Designing a nanobody against a Zavarzinia nucleotidyltransferase family protein

The target is a nucleotidyltransferase family protein from Zavarzinia, possibly a single domain of it: MTAYRPQYLEALALIARAASATVKAGGAAPILVGGAAVEFFTGGAITSGDFDLWTGADDLIRRNLLAVGFKDEDRQGRLVRGFYHPDLDMGVELVSGHLFDGRCDRARLVLARIGKDTIHLAPIEDLIADRMGQYNSSPQKVPAMLEQAAVLYLLADGLDDAYLHRRIHEDTAGDFGLPDLKDAAQELASKHERSRRHD

The starting nanobody, numbered sequentially along its chain: EVQLVESGGGLVQAGGSLRLSCAASGRTFSLSFVGWFRQAPGKERTFVARISLSIDIDYYADSVKGRFTISRDNAKNTVYLQMNSLKPEDTAIYYCAAIGKDSYIGRYDYWGQGTQVTVSS

Backbone model:
Amino acid sequence: MTAYRPQYLEALALIARAASATVKAGGAAPILVGGAAVEFFTGGAITSGDFDLWTGADDLIRRNLLAVGFKDEDRQGRLVRGFYHPDLDMGVELVSGHLFDGRCDRARLVLARIGKDTIHLAPIEDLIADRMGQYNSSPQKVPAMLEQAAVLYLLADGLDDAYLHRRIHEDTAGDFGLPDLKDAAQELASKHERSRRHD
Amino acid sequence: EVQLVESGGGLVQAGGSLRLSCAASGRTFSLSFVGWFRQAPGKERTFVARISLSIDIDYYADSVKGRFTISRDNAKNTVYLQMNSLKPEDTAIYYCAAIGKDSYIGRYDYWGQGTQVTVSS
């Protein structure tokens, strides 16, 4: 079912407001990455835990997150650099450093409108490559990461195949490329067609 | 059980504007998203923009952001693509497509027949 969870949407709206306020105040645009960006592009078909927000302006985005109702993570057993929204049970983690190890083409960032606000998201190709890299580095080759990459590929018509192939190759130390992603996507699409026929 | 019909295409000079419409009929309450795609001669079909039918979220392919605006009128079961600052490279057949609420992986299950947009230099 392609429908966003209500708490995801409410949190996303607040985070987009904080991101927009950060840019208006002259801060670098925060970028939604990780599982919450995957949830966004899959229309809620893949659900995530917390939001991962890449930032070059930690203090400004922190103030703006607090202004929209997030609180510093103070719950027992939680790591610093996180925020939570007590009413939504959704968290935000700030991520810093080089975006995708400096491999992301920032001209390809996605800009989404959320109501009156906007937020940048990682390019779909980089999200796919990151999932493929996580799959490749897992000793057990747990299929969830490959499945998420395949779902993104099936939904994201208009991908730049050359860029996507290069990013997968980079993030998997040369072990995988676009053909491997296409194979996974074809298997997933075949599985989905079989499930629909039983309805 | 859902039918999509595009309209509004035509010939326009570079720098001009067009507004495309995608009228949906049938079980339209079963739809979650509508997208616009385009296919230039000899090219594969590519994504242009997508809008949620229930919430205020939309996004755009890089090549059209800032120039195109997707919008909806749920009362008329219609989605629009306002295309401004048109360039010859925007010449294509434009298709609307829809994702059903029961789609497991967010596939576009319904497609229109397309409307031609030609941008002359």

Every structure and binding outcome here comes from computation rather than measurement.

Is mutating lysine 101 to arginine, in the binder's CDR3, bad news for binding?

Result: No, predicted binding rises greatly. Lysine only grazes the target's Met1 and Thr2, while arginine rests against Met1 and forms a backbone-to-backbone hydrogen bond with Thr2. The binder's Arg50 also gains hydrogen bonds to the target's Tyr4 and Phe40 backbone, suggesting a better fit beyond the mutated site. This becomes the working design.

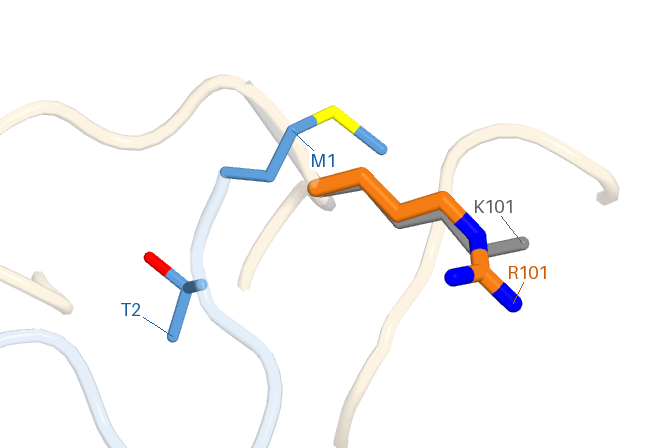
Lysine 101 to arginine beside the target's Met1 and Thr2, with the old side chain gray, the new one orange and target residues blue. Here and below, any dashes link polar atoms that lie close in one sampled model; the discussion ignores those that don't recur across predictions.

Can we change aspartate 58 to valine in CDR2 and arginine 101 to tyrosine without losing binding?

Result: No, predicted binding drops sharply, and the complex cannot be modelled reliably. Valine cannot keep Asp58's salt bridge to the target's Arg113, and tyrosine replaces the arginine that has just helped. Either could be responsible, and neither is kept.

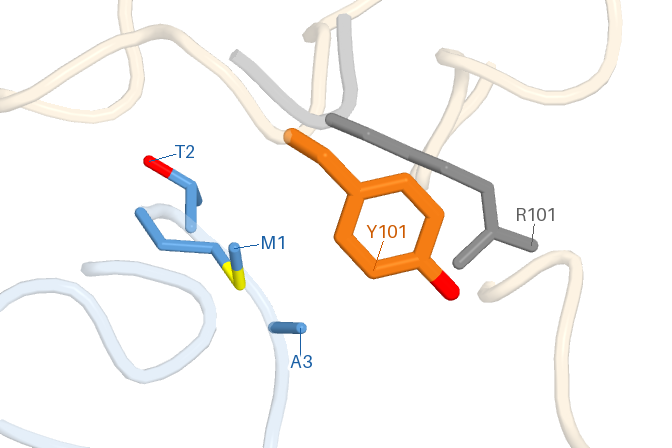
Arginine 101 to tyrosine, with the target's Met1, Thr2 and Ala3.

What would you anticipate from aspartate 109 to leucine in CDR3?

Result: Essentially no change in predicted binding. Aspartate forms a salt bridge with the target's helical Arg196, whereas leucine just brushes His192. That bridge seems dispensable, or is offset by new backbone hydrogen bonds from CDR3 to the target's Thr2. The working design keeps Asp109.

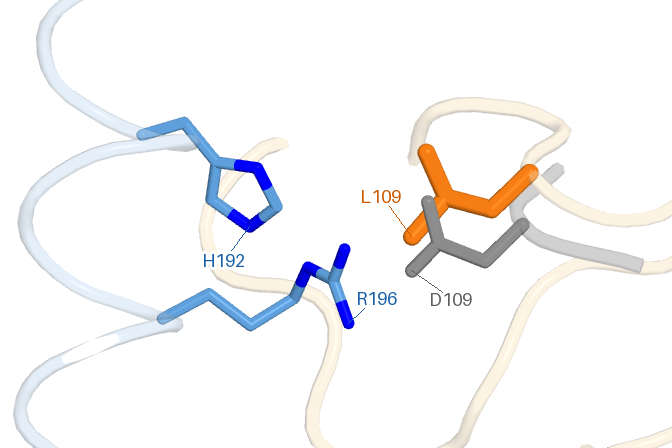
Aspartate 109 to leucine, with the target's His192 and Arg196.

What do serine 32 to glycine in CDR1 and aspartate 58 to methionine do to the strength of the complex?

Result: They are predicted to weaken it greatly, leaving no dependable binding pose. Glycine lacks the hydroxyl with which Ser32 hydrogen bonds to the target's Thr2 backbone, and methionine has no charge to offer its Arg113. Both polar losses may matter, and the pair is dropped.

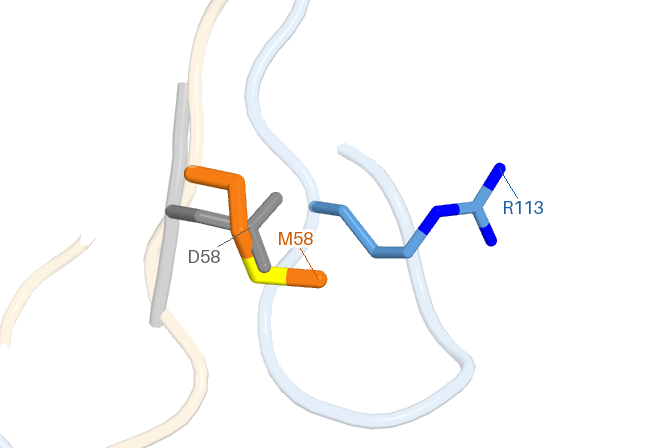
Aspartate 58 to methionine, with the target's Arg113.

How would you characterise binding after aspartate 56 to valine in CDR2 and arginine 101 to isoleucine?

Result: Severely impaired, by prediction. Valine retains the backbone hydrogen bond and packing with the target's Gly115 but loses the salt bridge to Arg113. Isoleucine reproduces arginine's contacts with the target's Met1 and Thr2. The missing bridge is a plausible cause, though the mutations are not tested separately. Neither carries forward.

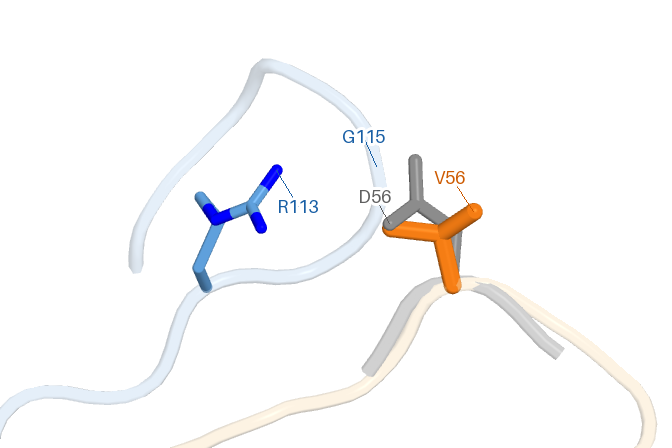
Aspartate 56 to valine, with the target's Arg113 and Gly115.

Which way does affinity move with tyrosine 59 to arginine in CDR2?

Result: Steeply downward in the prediction, with no trustworthy placement of the binder. Tyr59 lies against the target's Phe40, Phe41, Val110 and Ala112, a hydrophobic patch spanning helix and strand. A charged side chain probably suits this surface poorly, and the tyrosine stays.

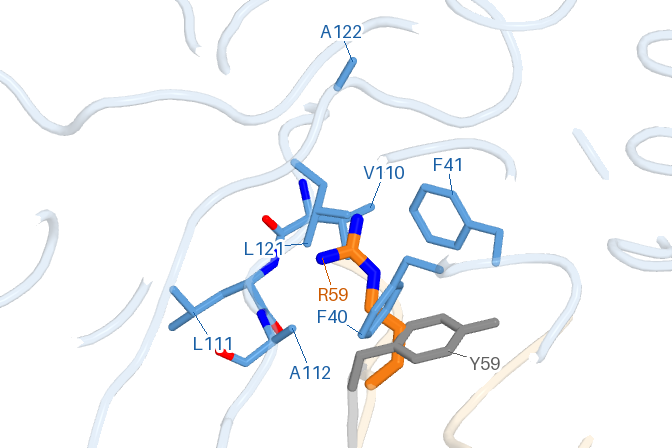
Tyrosine 59 to arginine, overlaid on the working design's pose near the target's Phe40, Phe41, Val110 and Ala112.

Do serine 32 to glycine and, in CDR2, isoleucine 57 to valine spell trouble for binding?

Result: Yes, predicted binding suffers badly, and the docking is too uncertain to read. Ile57 nestles against the target's Phe40 and Ile114, where the shorter valine might leave a gap. Losing Ser32's hydrogen bond could equally explain it. Both mutations are discarded.

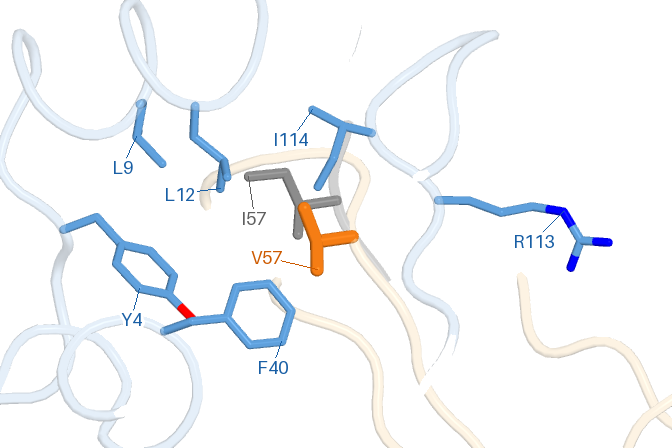
Isoleucine 57 to valine, among the target's Tyr4, Leu9, Leu12, Phe40 and Ile114.

Could we order serine 32 to glutamine without worrying about binding?

Result: No, binding is expected to fall a long way. Glutamine keeps the hydrogen bond to the target's Thr2 backbone and even adds another to that residue. However, the neighbouring binder residue Phe33 loses its packing on the target's Thr2 and Gly43. The longer side chain may push CDR1 out of place, and Ser32 remains.

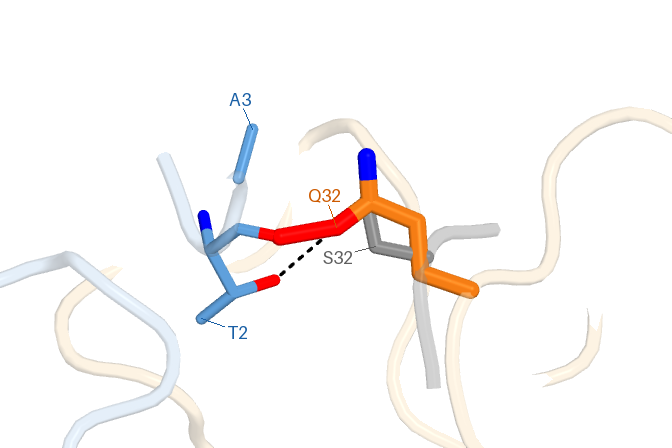
Serine 32 to glutamine, with the target's Thr2 and Ala3.

If you tried aspartate 56 to glutamine with aspartate 58 to tryptophan, what would you expect?

Result: A large predicted decline, with no convincing model of the complex. Both aspartates pair with the target's Arg113, and both replacements are uncharged. Tryptophan also brings bulk to a spot where the two backbones hydrogen bond. Lost charge, crowding or both could be at work, so the working design is unchanged.

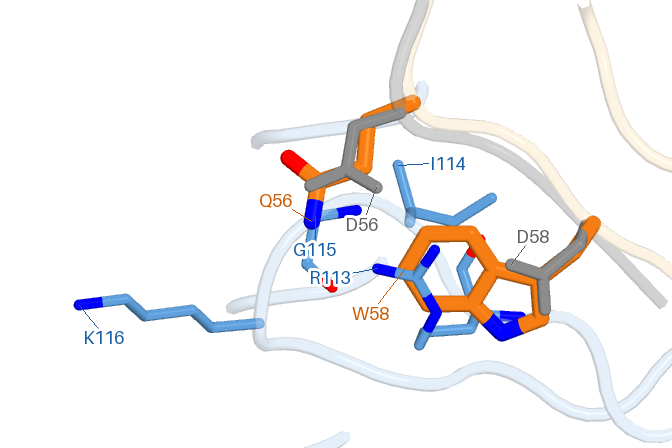
Aspartate 56 to glutamine and aspartate 58 to tryptophan, overlaid on the working design's pose along the target's Arg113 to Lys116.

How do tyrosine 104 to serine and isoleucine 105 to tyrosine, both in CDR3, affect the strength of the complex?

Result: They strengthen it in the prediction. Tyr104 leans on the target's His192, while serine hydrogen bonds to it. Ile105 touches only the target's Val151, while tyrosine also reaches Leu188 and His192. CDR3 seems to sit better against these helices, though this trial cannot say which mutation helps. Both enter the working design.

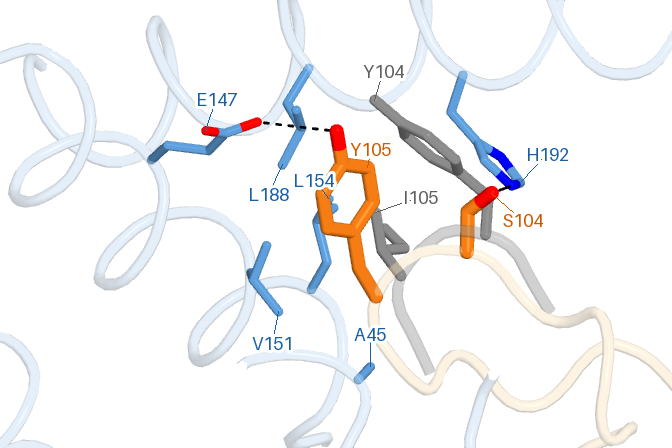
Tyrosine 104 to serine and isoleucine 105 to tyrosine, near the target's Val151, Leu188 and His192.

How would you describe binding with tyrosine 59 to valine and serine 104 to alanine?

Result: Impaired, according to the prediction. Of the target's hydrophobic patch, valine reaches only Phe40. Alanine still touches the target's His192 but has no hydroxyl to bond with it. New contacts from the binder's Tyr60 and Lys65 to the target's Leu111 apparently fail to compensate, and the pair is set aside.

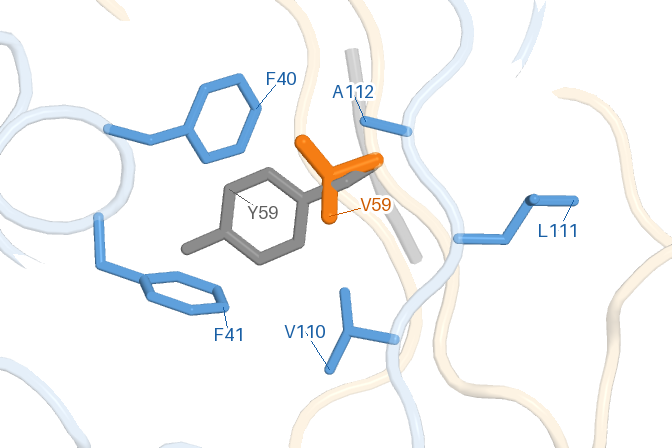
Tyrosine 59 to valine, with the target's Phe40, Phe41 and Val110 to Ala112.

Where does affinity go with arginine 50 to lysine in CDR2 and tyrosine 105 to lysine?

Result: Far downward, as computed, and the binder shifts position. Arg50 hydrogen bonds to the target's Tyr4 and the backbone of Phe40 and Phe41, whereas Lys50 pairs with Asp157 instead. Lys105 leaves the target's Val151, Leu188 and His192 for Ala189. Lysine may match neither arginine's spread of hydrogen bond donors nor tyrosine's nonpolar surface. Neither mutation is adopted.

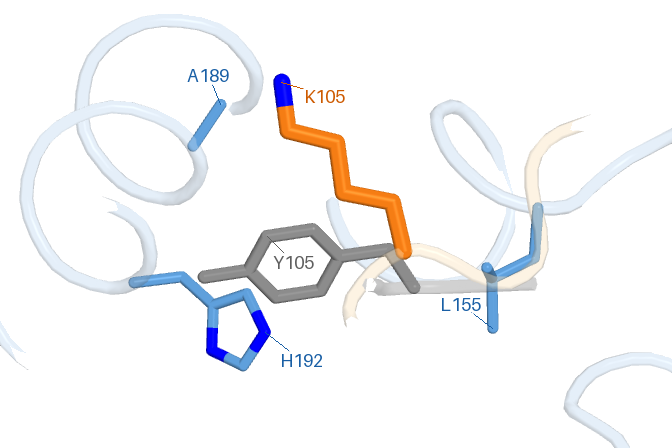
Tyrosine 105 to lysine, with the earlier binder overlaid on the new pose near the target's Leu155, Ala189 and His192.

Is tyrosine 59 to isoleucine bad news for binding?

Result: Yes, predicted binding suffers greatly. Isoleucine touches the same target residues, Phe40, Phe41, Val110 and Ala112, so the local contacts do not explain the loss. The binder's Ile57 and Ile99 do lose contact with the target's Tyr4 and Thr2, respectively. Perhaps the flat ring sets the binder's angle in a way a branched chain cannot. Tyr59 is retained.

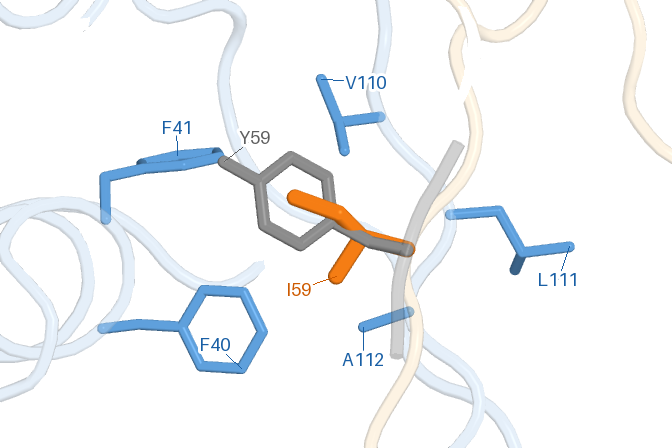
Tyrosine 59 to isoleucine, with the target's Phe40, Phe41 and Val110 to Ala112.

Can we combine tyrosine 59 to valine with serine 103 to arginine in CDR3 and keep binding intact?

Result: No, predicted binding falls heavily. Val59 again reaches only the target's Phe40. Ser103 makes a backbone hydrogen bond to the target's Thr2, which arginine trades for a salt bridge with Glu193, close to the like-charged Arg196. CDR1 also loses contacts with the target's Thr2, Tyr4 and Gly43. Either mutation may contribute, and both are dropped.

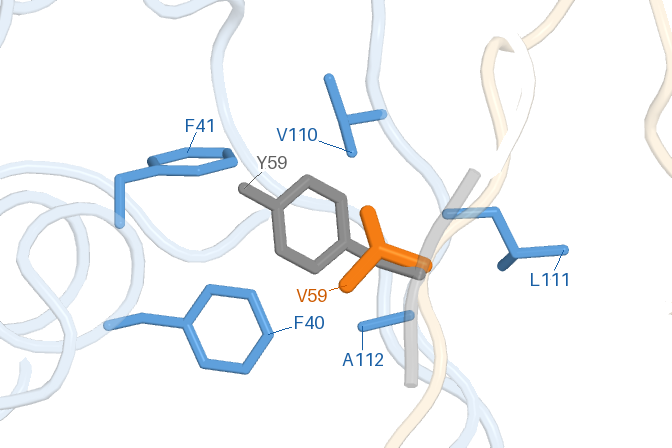
Tyrosine 59 to valine, facing the target's Phe40, Phe41, Val110 and Ala112.

What would you anticipate from changing tyrosine 105 back to isoleucine?

Result: A predicted improvement. Now next to Ser104, isoleucine contacts the target's Val151, Leu188 and His192, just as tyrosine does. The binder's Ser103 gains backbone-to-backbone hydrogen bonds with the target's Met1 and Thr2, and its Tyr108 regains packing on Leu155. The smaller side chain may let CDR3 settle more closely. The working design takes Ile105, and the earlier paired gain can now be credited to Ser104.

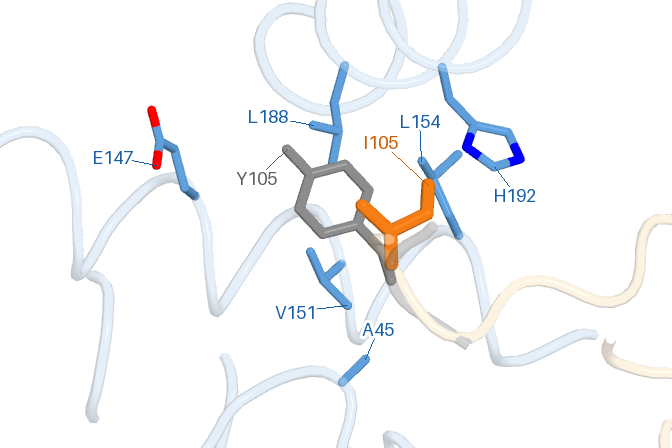
Tyrosine 105 to isoleucine, near the target's Val151, Leu188 and His192.

What does tyrosine 108 to glutamate in CDR3 do to the strength of the complex?

Result: It weakens the modelled complex greatly, and the binder moves. Tyrosine rests on the target's Leu155, while glutamate only skims Asp157. Replacing a hydrophobic contact with a negative charge near another acid probably explains the loss. The binder's Arg45 also loses its salt bridge to that Asp157. Tyr108 stays.

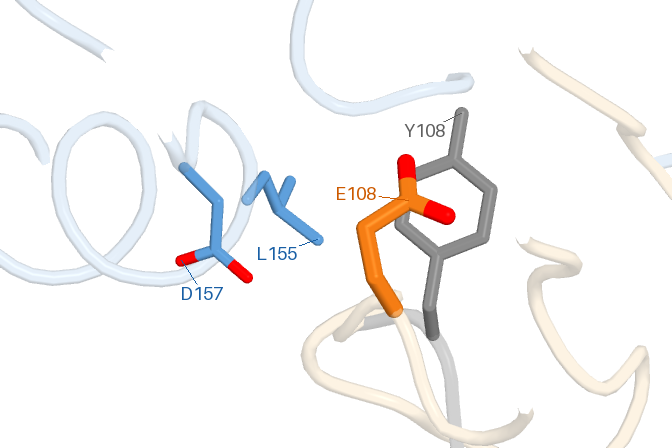
Tyrosine 108 to glutamate, with the target's Leu155 and Asp157.

The best design overall carries just lysine 101 to arginine and tyrosine 104 to serine. It has a confidently modelled interface and is predicted to bind far better than the starting nanobody: EVQLVESGGGLVQAGGSLRLSCAASGRTFSLSFVGWFRQAPGKERTFVARISLSIDIDYYADSVKGRFTISRDNAKNTVYLQMNSLKPEDTAIYYCAAIGRDSSIGRYDYWGQGTQVTVSS

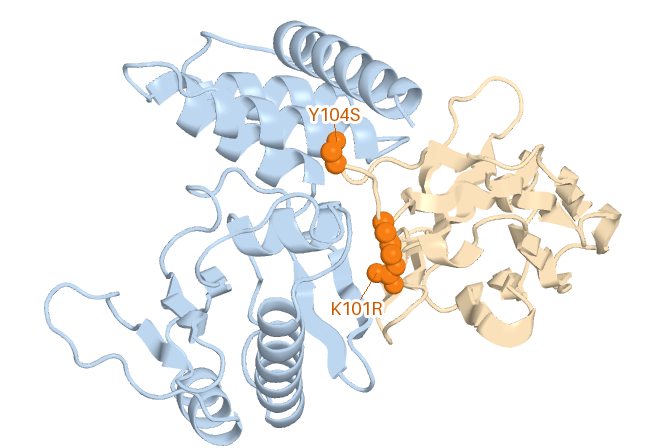
The final complex, with the target pale blue, the binder pale orange, and the side chains from lysine 101 to arginine and tyrosine 104 to serine as orange spheres.

The predictions favor a binder that holds the target's N-terminus with a small polar Ser32 and a CDR3 carrying Arg101, whose backbone bonds to Thr2. On the target's hydrophobic patch around Phe40 and Phe41, they favor the ring of Tyr59 over a charged or branched replacement. They also support keeping the binder's Arg50 for hydrogen bonds, Ile57 for packing, and the acidic Asp56 and Asp58 opposite the target's Arg113, although these four are changed only in paired trials.

Against the target's helices, the predictions favor a small serine at binder position 104, with hydrophobic Ile105 on Val151 and Leu188 and Tyr108 on Leu155. The binder's Asp109 appears tolerant of change. The predictions argue against lengthening residue 32, removing the acids facing Arg113, and putting charge on the target's hydrophobic surfaces.